# A minibinder interface on bacterial phosphoribosylpyrophosphate synthetase

A phenylalanine projecting from a helix marked the center of this site on bacterial phosphoribosylpyrophosphate synthetase, and two helices of an 88-residue minibinder closed around it. Every structure and outcome described here was computed, and none was measured.

Target sequence: MGKYTSLSEAINDLTKKGYTYNFNMKEEFIECAEQNCQLQPDEFNIDEKHRFQEMSDVDNESVLYAISSKDGKIKGLLVNAYGIYADYASFKLVQKLNRPER

Starting binder sequence: QTIDEYYDEIDELFDEAYELLDEAKKNGIFIDDDFNKLLKMFKKMYIKIVDAIEDGELSDEEIEEDLKELRSFLKKIKKIFKKAKKKQ

Co-folded model of the target and the binder:
């Protein structure tokens, strides 16, 4: 659960586990340009969430999501600067990315 | 309060804010810069509180202080929404 010490380590390991696509965040959905697809909040699962805080740059915080589509066809990574996506992401996308699994 | 009860309250407050935004969009109510700024601050505070609870580093008192701030943003959003609704 906190087994990675750096963003680079996490990306490398998760890529080996099959999270090979790259997602970009948009206002209402995430998209994978490689597959020309868009996933709404109810169309993907967050398999892992990792936050990284670098002590040399207090404003350089990152959040890494390991994401799988619910149809099982796409696994990939989403990297965000911590808190910046709230400036433009919809309420439902923010809720999806931050709602704890209980 | 348990952790689950904190998350339930946070989700309820978030849903309230979403419903106001959704109502504004459905009824053509103008959303000005002040309203948008408060919505952004509300979302940022939501993220902060959820992450802090997940980290387990906050006391119940600290969580309650953060919740008071989130409630305050929602109250301000409601006030602006009421005012904008009267002008429509």
């Amino acid at each position: 659960m906190g087994k990675y010490t750096s963003l680079s380590e996490a990306i490398n390991d998760l890529t080996k586990k099959g999270y090979t696509y790259n997602f970009n965040m948009k206002e209402e959905f995430i998209e994978c340009a490689e597959q020309n697809c868009q996933l709404q909040p109810d169309e993907f699962n967050i398999d892992e969430k990792h936050r990284f805080q670098e002590m040399s740059d207090v404003d350089n915080e990152s959040v890494l999501y390991a994401i799988s589509s619910k149809d099982g066809k796409i696994k990939g990574l989403l990297v965000n600067a911590y808190g910046i996506y709230a400036d433009y992401a919809s309420f439902k996308l923010v809720q999806k990315l931050n709602r704890p699994e209980r | 309060q348990t952790i689950d009860e904190y998350y339930d309250e946070i989700d309820e407050l978030f849903d309230e804010a979403y419903e106001l935004l959704d109502e504004a969009k459905k009824n053509g109510i103008f959303i000005d810069d002040d309203f948008n700024k408060l919505l952004k601050m509300f979302k940022k505070m939501y993220i902060k509180i959820v992450d802090a609870i997940e980290d387990g580093e906050l006391s119940d008192e600290e969580i309650e202080e953060d919740l008071k701030e989130l409630r305050s943003f929602l109250k301000k959003i409601k006030k602006i929404f009421k005012k904008a609704k009267k002008k429509q």

That phenylalanine, target F91, lay among binder F14, A17, Y18 and L21 from helix 1 and L39, F42 and K43 from helix 2. Each mutant of the binder was compared with the reference, meaning the best design up to that point, initially the starting sequence.

## The pocket around target F91 and its borders

The first mutant changed D to E at position 4, Y to K at 18, K to A at 43 and K to R at 44. D4 had made a backbone hydrogen bond with target R102, and Y18 had rested on target F91 and K92. K43 had hydrogen-bonded to the target backbone at A86 and A89, while K44 paired with target D87. The calculation disfavored the mutant and gave no reliable pose. Losing the lysine's backbone bonds was one plausible cause.

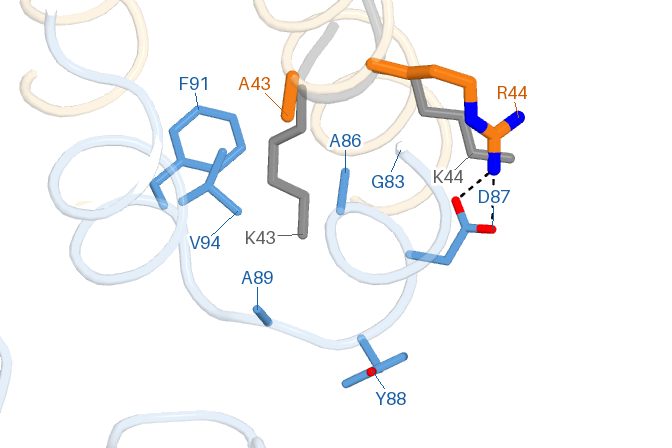
K to A at position 43 and K to R at 44 near target A86, D87 and A89, with old side chains gray, new ones orange and target residues blue. Each close-up shows one of several predicted models, with close polar atoms joined by dashes; a bond that most other predictions lack is treated as absent in the text.

Next came F to Y at position 14, L to W at 39 and Y to T at 46. F14 had touched target F91, V94 and Q95, with L39 also on F91 and Y46 on V94. The modelled interaction got much weaker, leaving the new contacts uncertain. Larger rings may have crowded the pocket while threonine left its edge uncovered.

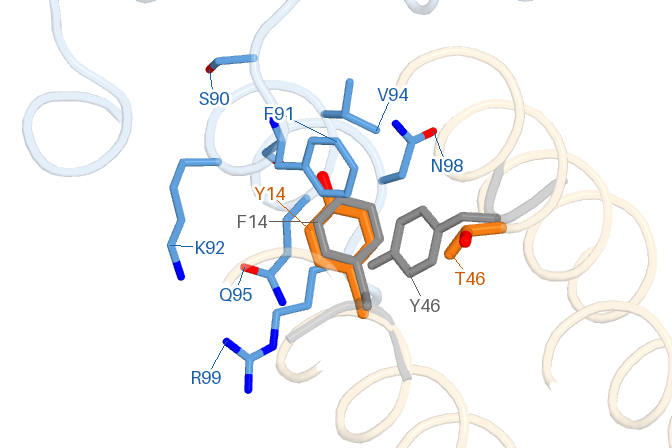
F to Y at position 14 and Y to T at 46, laid onto the reference pose beside target F91, V94 and Q95.

Another mutant combined D to Y at position 11, L to D at 39 and I to H at 47. D11 had formed a salt bridge with target R99, L39 had bordered target F91, and I47 had nestled among target Y82, Y85, V94 and N98. This set was strongly disfavored and could not be placed with confidence. Burying polar groups at formerly hydrophobic contacts was probably costly.

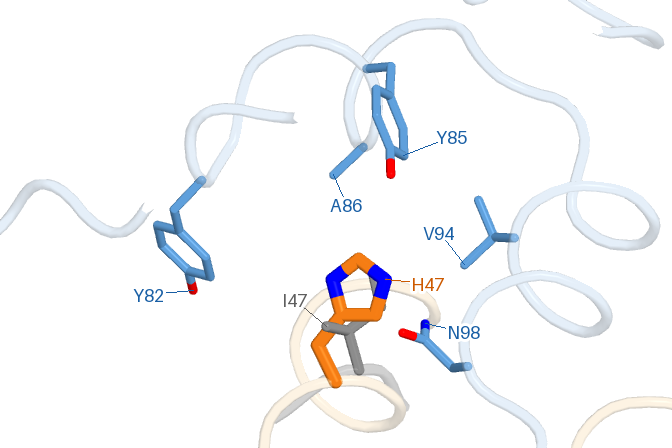
I to H at position 47 among target Y82, Y85, V94 and N98.

Y to E at position 18 and K to Q at 43 replaced two neighbors of target F91, alongside L to T at 20, which had no regular target contact. The modelled interaction weakened, and no dependable pose emerged. Glutamine, shorter than lysine and neutral, may have served the target's backbone carbonyls less well, though its effect was not isolated.

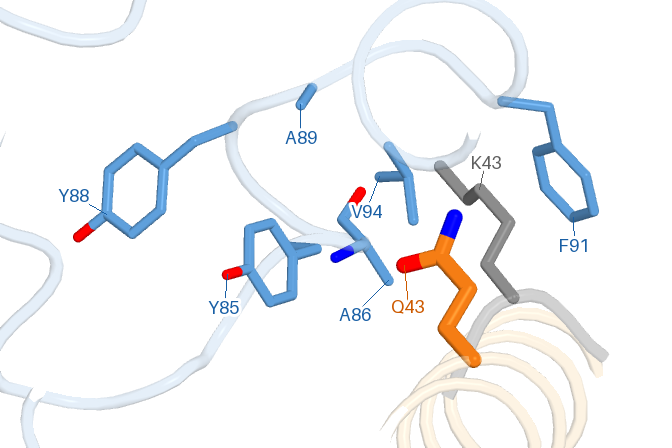
K to Q at position 43 beside target A86, A89 and F91.

D to G at position 4 and D to E at 8 altered partners of target R102. They came with K to D at 40, which had leaned on target D87, and Y to L at 46, which had covered target V94. The calculation disfavored the combination without settling its geometry. An aspartate facing target D87 could have been repelled, and leucine offered less surface than the ring.

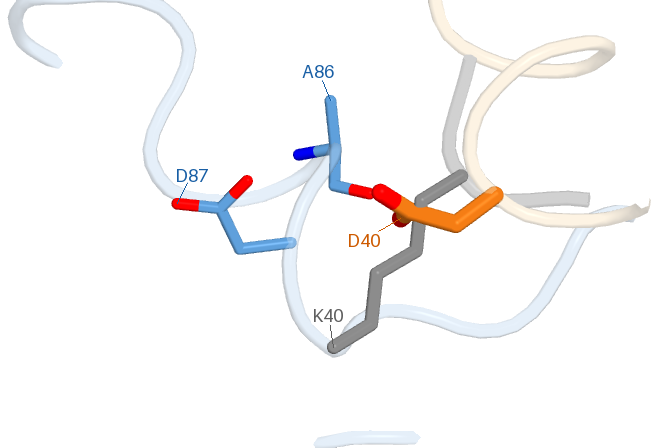
K to D at position 40 near target A86 and D87.

The following mutant carried D to S at position 15, K to Y at 44 and I to Y at 47. D15 had hydrogen-bonded to target Q95, K44 had met target A86 and D87, and I47 had occupied the recess by target Y82. A much weaker modelled interaction resulted, with no trustworthy contacts. Tyrosine may have been too bulky for the recess, and position 44 also lost its charge.

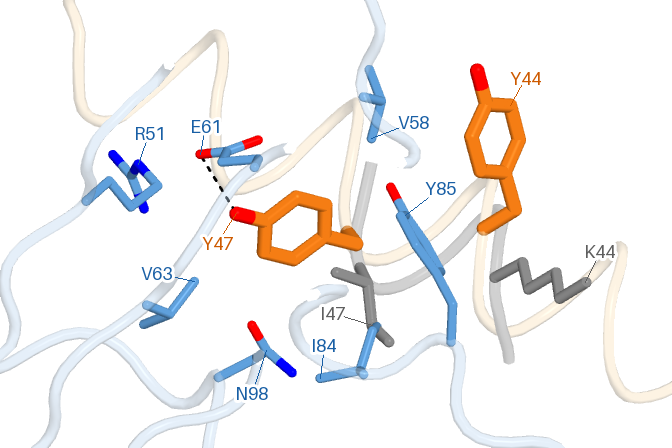
I to Y at position 47 and K to Y at 44, with target R51, Y85 and N98.

Y to W at position 7, which had lain against target P100 and R102, was joined by F to K at 14 and F to L at 42, both in the wall around target F91. The mutant was disfavored, and its placement remained unclear. Removing two pocket rings and introducing a charge probably made a poorer home for the target phenylalanine.

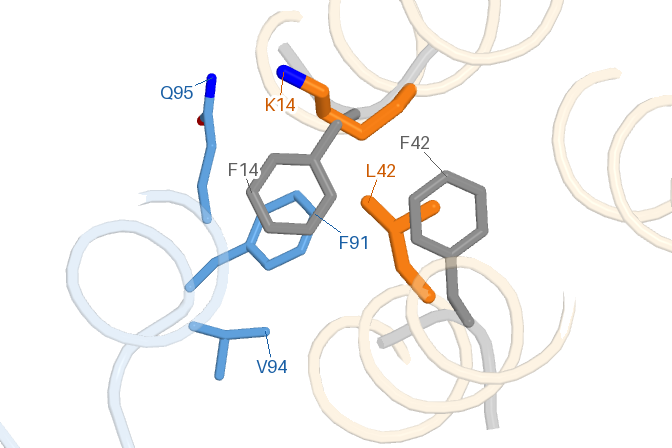
F to K at position 14 and F to L at 42 around target F91, V94 and Q95.

Within helix 1, F to H at position 14, D to N at 15 and A to Q at 17 came together. F14 and A17 had contacted target F91, and D15 target Q95. The calculation strongly disfavored them and yielded no secure pose. Histidine made the lining more polar, and glutamine may not have fitted the space left by alanine.

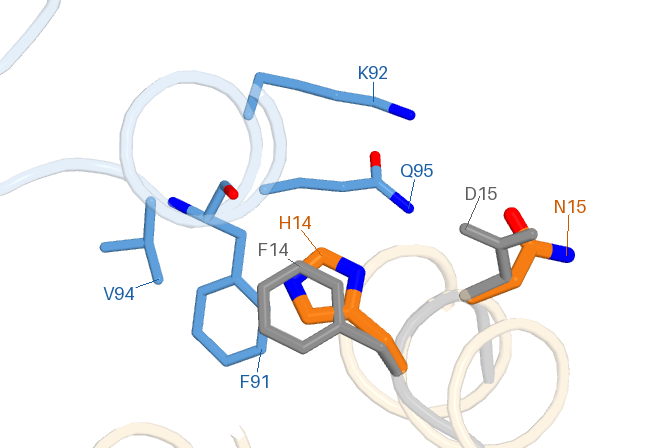
F to H at position 14 and D to N at 15, overlaid on the reference pose near target F91 and Q95.

## The charged rim and the target backbone near A86

D to E at position 8, F to L at 14 and D to L at 51 spanned the site. D8 had paired with target R102 and F14 had lined the pocket, while D51 had formed a salt bridge with target K49 and a hydrogen bond with target Y82. The modelled interaction stayed about the same, and the reference was retained. E8 had no lasting contact, L14 still touched target F91 and Q95, and L51 lay against target R51 and Y82. Binder V50 also reached target N98, so new packing may have offset the lost polar bonds.

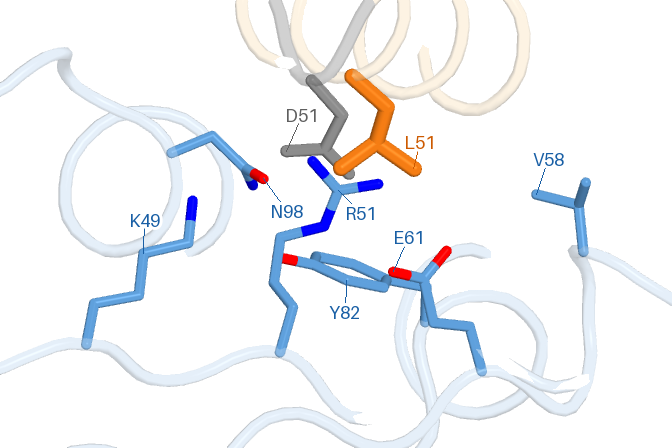
D to L at position 51 beside target K49, R51 and Y82.

In helix 2, K to E at position 40, K to F at 43 and K to R at 44 replaced the lysines facing the target's A86 to A89 stretch. The modelled interaction became far weaker, with no reliable arrangement to inspect. Phenylalanine's side chain could not donate hydrogen bonds, and glutamate near target D87 likely added repulsion.

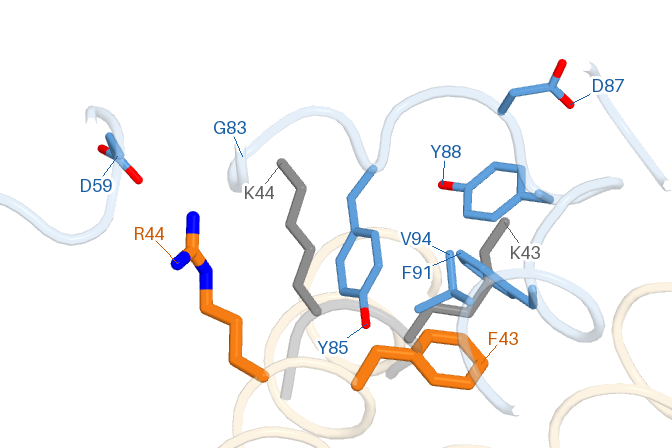
K to F at position 43 and K to R at 44, with target Y85, D87 and F91.

Y to L at position 18, K to E at 43 and K to R at 44 revisited the contacts with target F91 and K92, the nearby backbone and target D87. The calculation disfavored this mutant, whose contacts were unresolved. Glutamate would be a poor partner for carbonyl oxygens, which again suggested a role for binder K43.

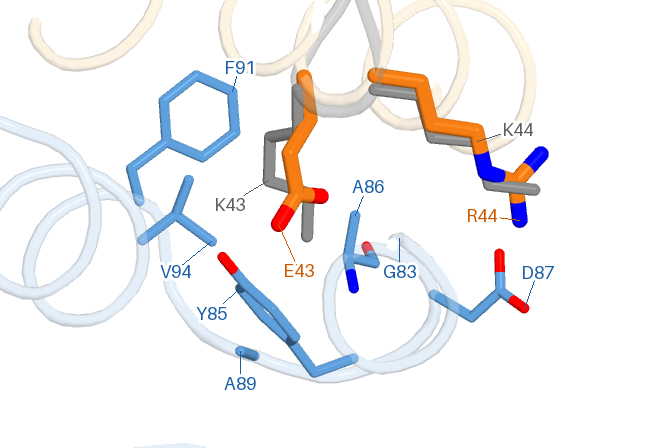
K to E at position 43 and K to R at 44, laid onto the reference pose near target A86, D87 and A89.

The next substitutions were D to F at position 4, L to I at 39, D to P at 51 and D to E at 55. On the target, D4 had touched R102, L39 had touched F91, and both remaining aspartates had met R51. The calculation showed no clear preference, so the reference stood. F4 made no steady contact and I39 only grazed target F91, but P51 rested on target R51 and E55 kept the salt bridge to it. Binder E54 lost its pairing with target K49, suggesting that some rim bonds were dispensable.

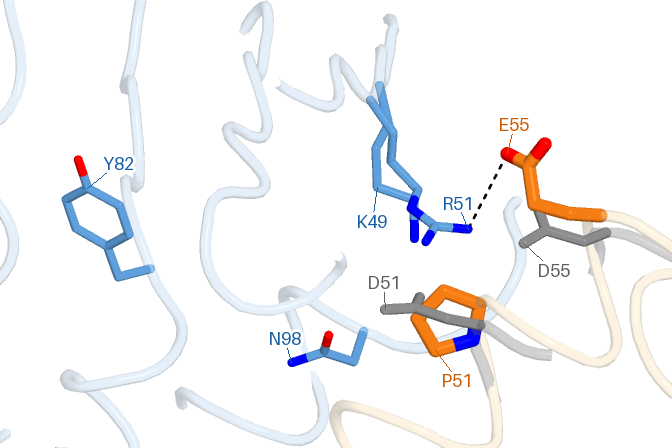
D to P at position 51 and D to E at 55 near target K49, R51 and Y82.

## The surface along target Y82, V94 and N98

One mutant joined Y to Q at position 7, I to L at 47, V to L at 50 and E to G at 54. Y7 had covered target P100 and R102, I47 had filled the recess, V50 had brushed target N98 and P100, and E54 had paired with target K49. It was heavily disfavored and gave no convincing pose. Leucine's different branching may have suited the recess poorly, although the missing ring or a helix-loosening glycine could also have been responsible.

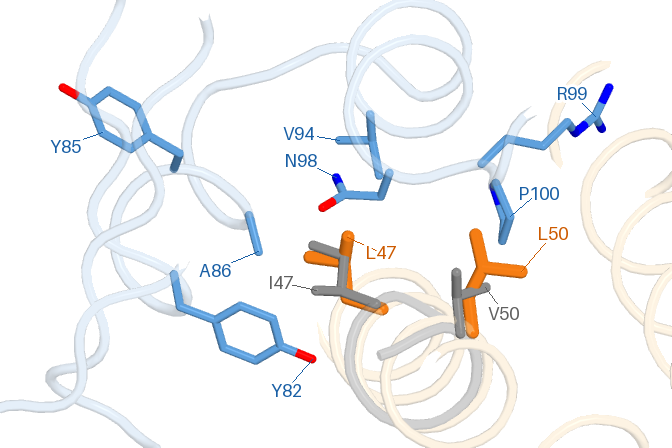
I to L at position 47 and V to L at 50 beside target Y82, N98 and P100.

Y to E at position 18 then returned with I to V at 47 and D to Y at 55. Y18 had touched target F91 and K92, I47 the recess, and D55 target R51. The modelled interaction got stronger, and this mutant became the reference. E18 kept contact with target F91 and formed a salt bridge with K92, V47 touched target Y82 and N98, and Y55 lay against target R51. Binder E57 also paired with target R51, and V50 reached target N98, though D51 lost target K49 and approached the like-charged target E61. The new salt bridges plausibly helped. Since E18 was tolerated here, its earlier setback more likely came from the accompanying substitutions.

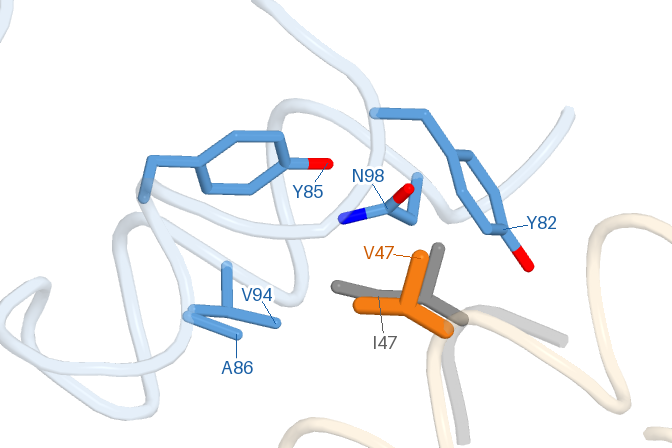
I to V at position 47 among target Y82, Y85, V94 and N98.

On this background came F to N at position 42, Y to G at 46 and K to Y at 48. F42 had met target F91, Y46 had covered target V94 and Q95, and K48 had skimmed target Y82. The calculation disfavored the mutant by a wide margin, and its pose was uncertain. Stripping out both rings probably opened the pocket wall.

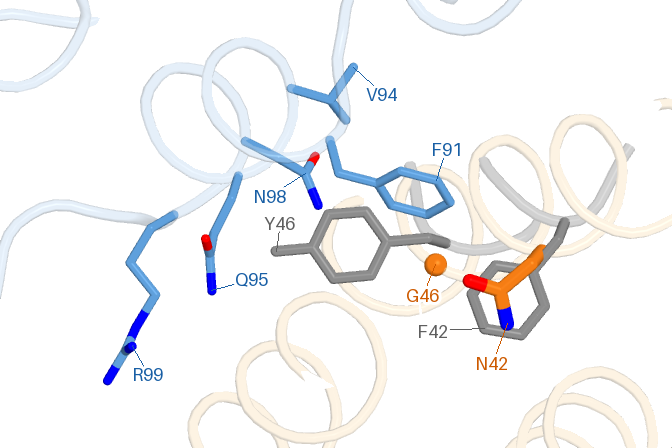
Y to G at position 46 and F to N at 42 near target F91, V94 and Q95.

## The edges at target D87 and R102

K to Q at position 40 and K to R at 44 changed the partners of target D87. They were combined with V to M at 50, which had touched target N98, and A to L at 84, away from the interface in helix 3. The calculation favored the set, and all four were carried forward. Q40 hydrogen-bonded to the backbone of target D87, R44 kept the salt bridge, and M50 stayed on target N98. Binder D51 regained target K49, while F42 lost contact with target F91. The added hydrogen bond may have contributed, but no substitution was tested alone.

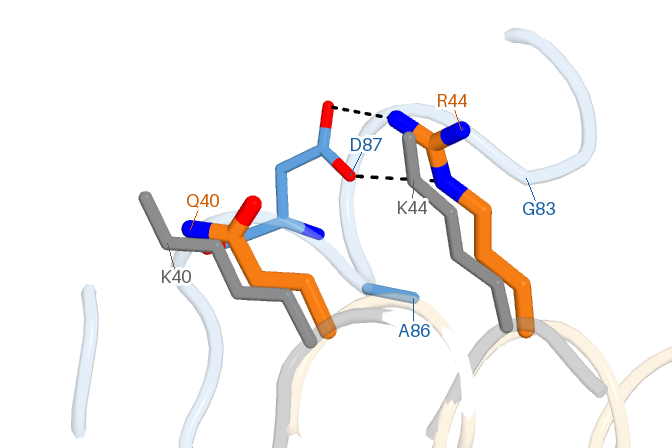
K to R at position 44 and K to Q at 40 beside target A86 and D87.

L to V at positions 20 and 39 accompanied Q to S at 40 and R to Q at 44. L20 had made no regular target contact, L39 had bordered target F91, and Q40 and R44 had held target D87. The modelled interaction grew weaker, so the reference was kept. V39 still touched target F91, and both S40 and Q44 hydrogen-bonded to target D87. Trading a salt bridge for a neutral bond was a likely cost, and the smaller valines may have loosened the binder's own packing.

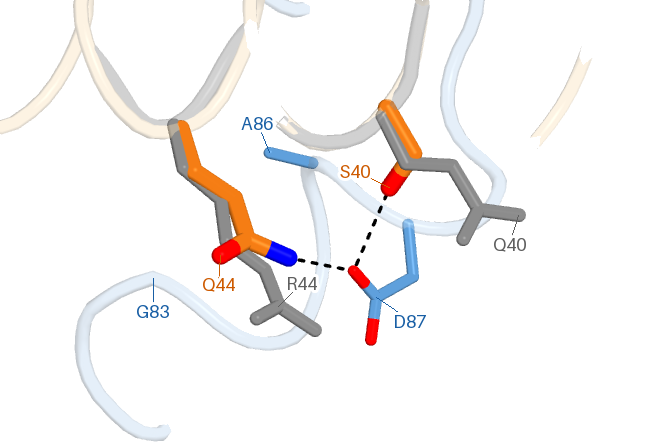
R to Q at position 44 and Q to S at 40 near target A86 and D87.

D to E at position 4, E to K at 16 and M to Q at 45 involved little of the interface, since only D4 had even brushed the target, at R102. The mutant was favored by the calculation and became the reference. None of the new side chains made a steady target contact. Binder E18 gained packing against target K92 and F42 returned to target F91, while D11 and D15 lost hydrogen bonds to target Q95. These contacts did not clearly explain the gain.

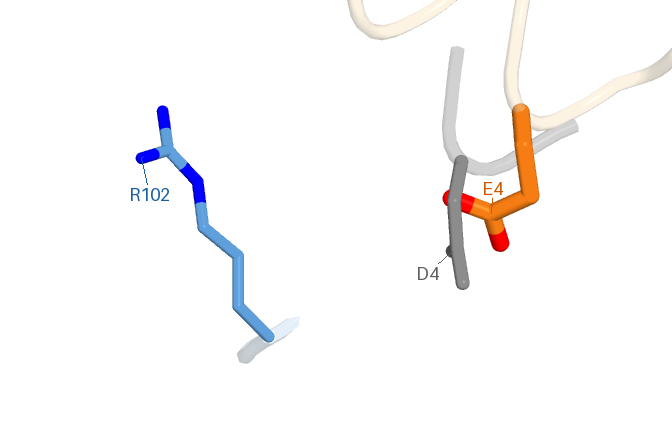
D to E at position 4, shown with target R102.

## The interface as a whole

That last mutant was the best design overall, with a modelled interaction much stronger than at the start. It carried E4, K16, E18, Q40, R44, Q45, V47, M50, Y55 and L84.

Final binder sequence: QTIEEYYDEIDELFDKAEELLDEAKKNGIFIDDDFNKLLQMFKRQYVKIMDAIEYGELSDEEIEEDLKELRSFLKKIKKIFKKLKKKQ

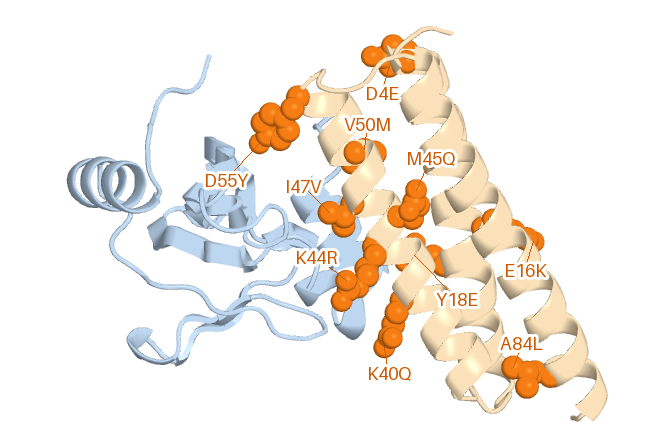
The final complex, with the target pale blue, the binder pale orange and side chains that differ from the start as orange spheres.

Because substitutions always came in groups, preferences at single positions remained inferences. The predictions favored a hydrophobic enclosure for target F91, built from binder F14, A17, L21, L39 and F42, with Y46 covering target V94. Leucine at 14 and isoleucine at 39 were tolerated. Position 47 fared best with a compact, beta-branched valine or isoleucine.

Around that core, the predictions favored lysine at 43 for the target backbone, glutamine at 40 and arginine at 44 for target D87, and glutamate at 18 for target K92. The rim appeared more adaptable, with acidic residues and Y55 facing the target's basic side chains. Combinations to avoid, as modelled, put polar or oversized residues in the pocket, removed the ring at 46, replaced K43, set an acid at 40, or placed leucine, histidine or tyrosine at 47.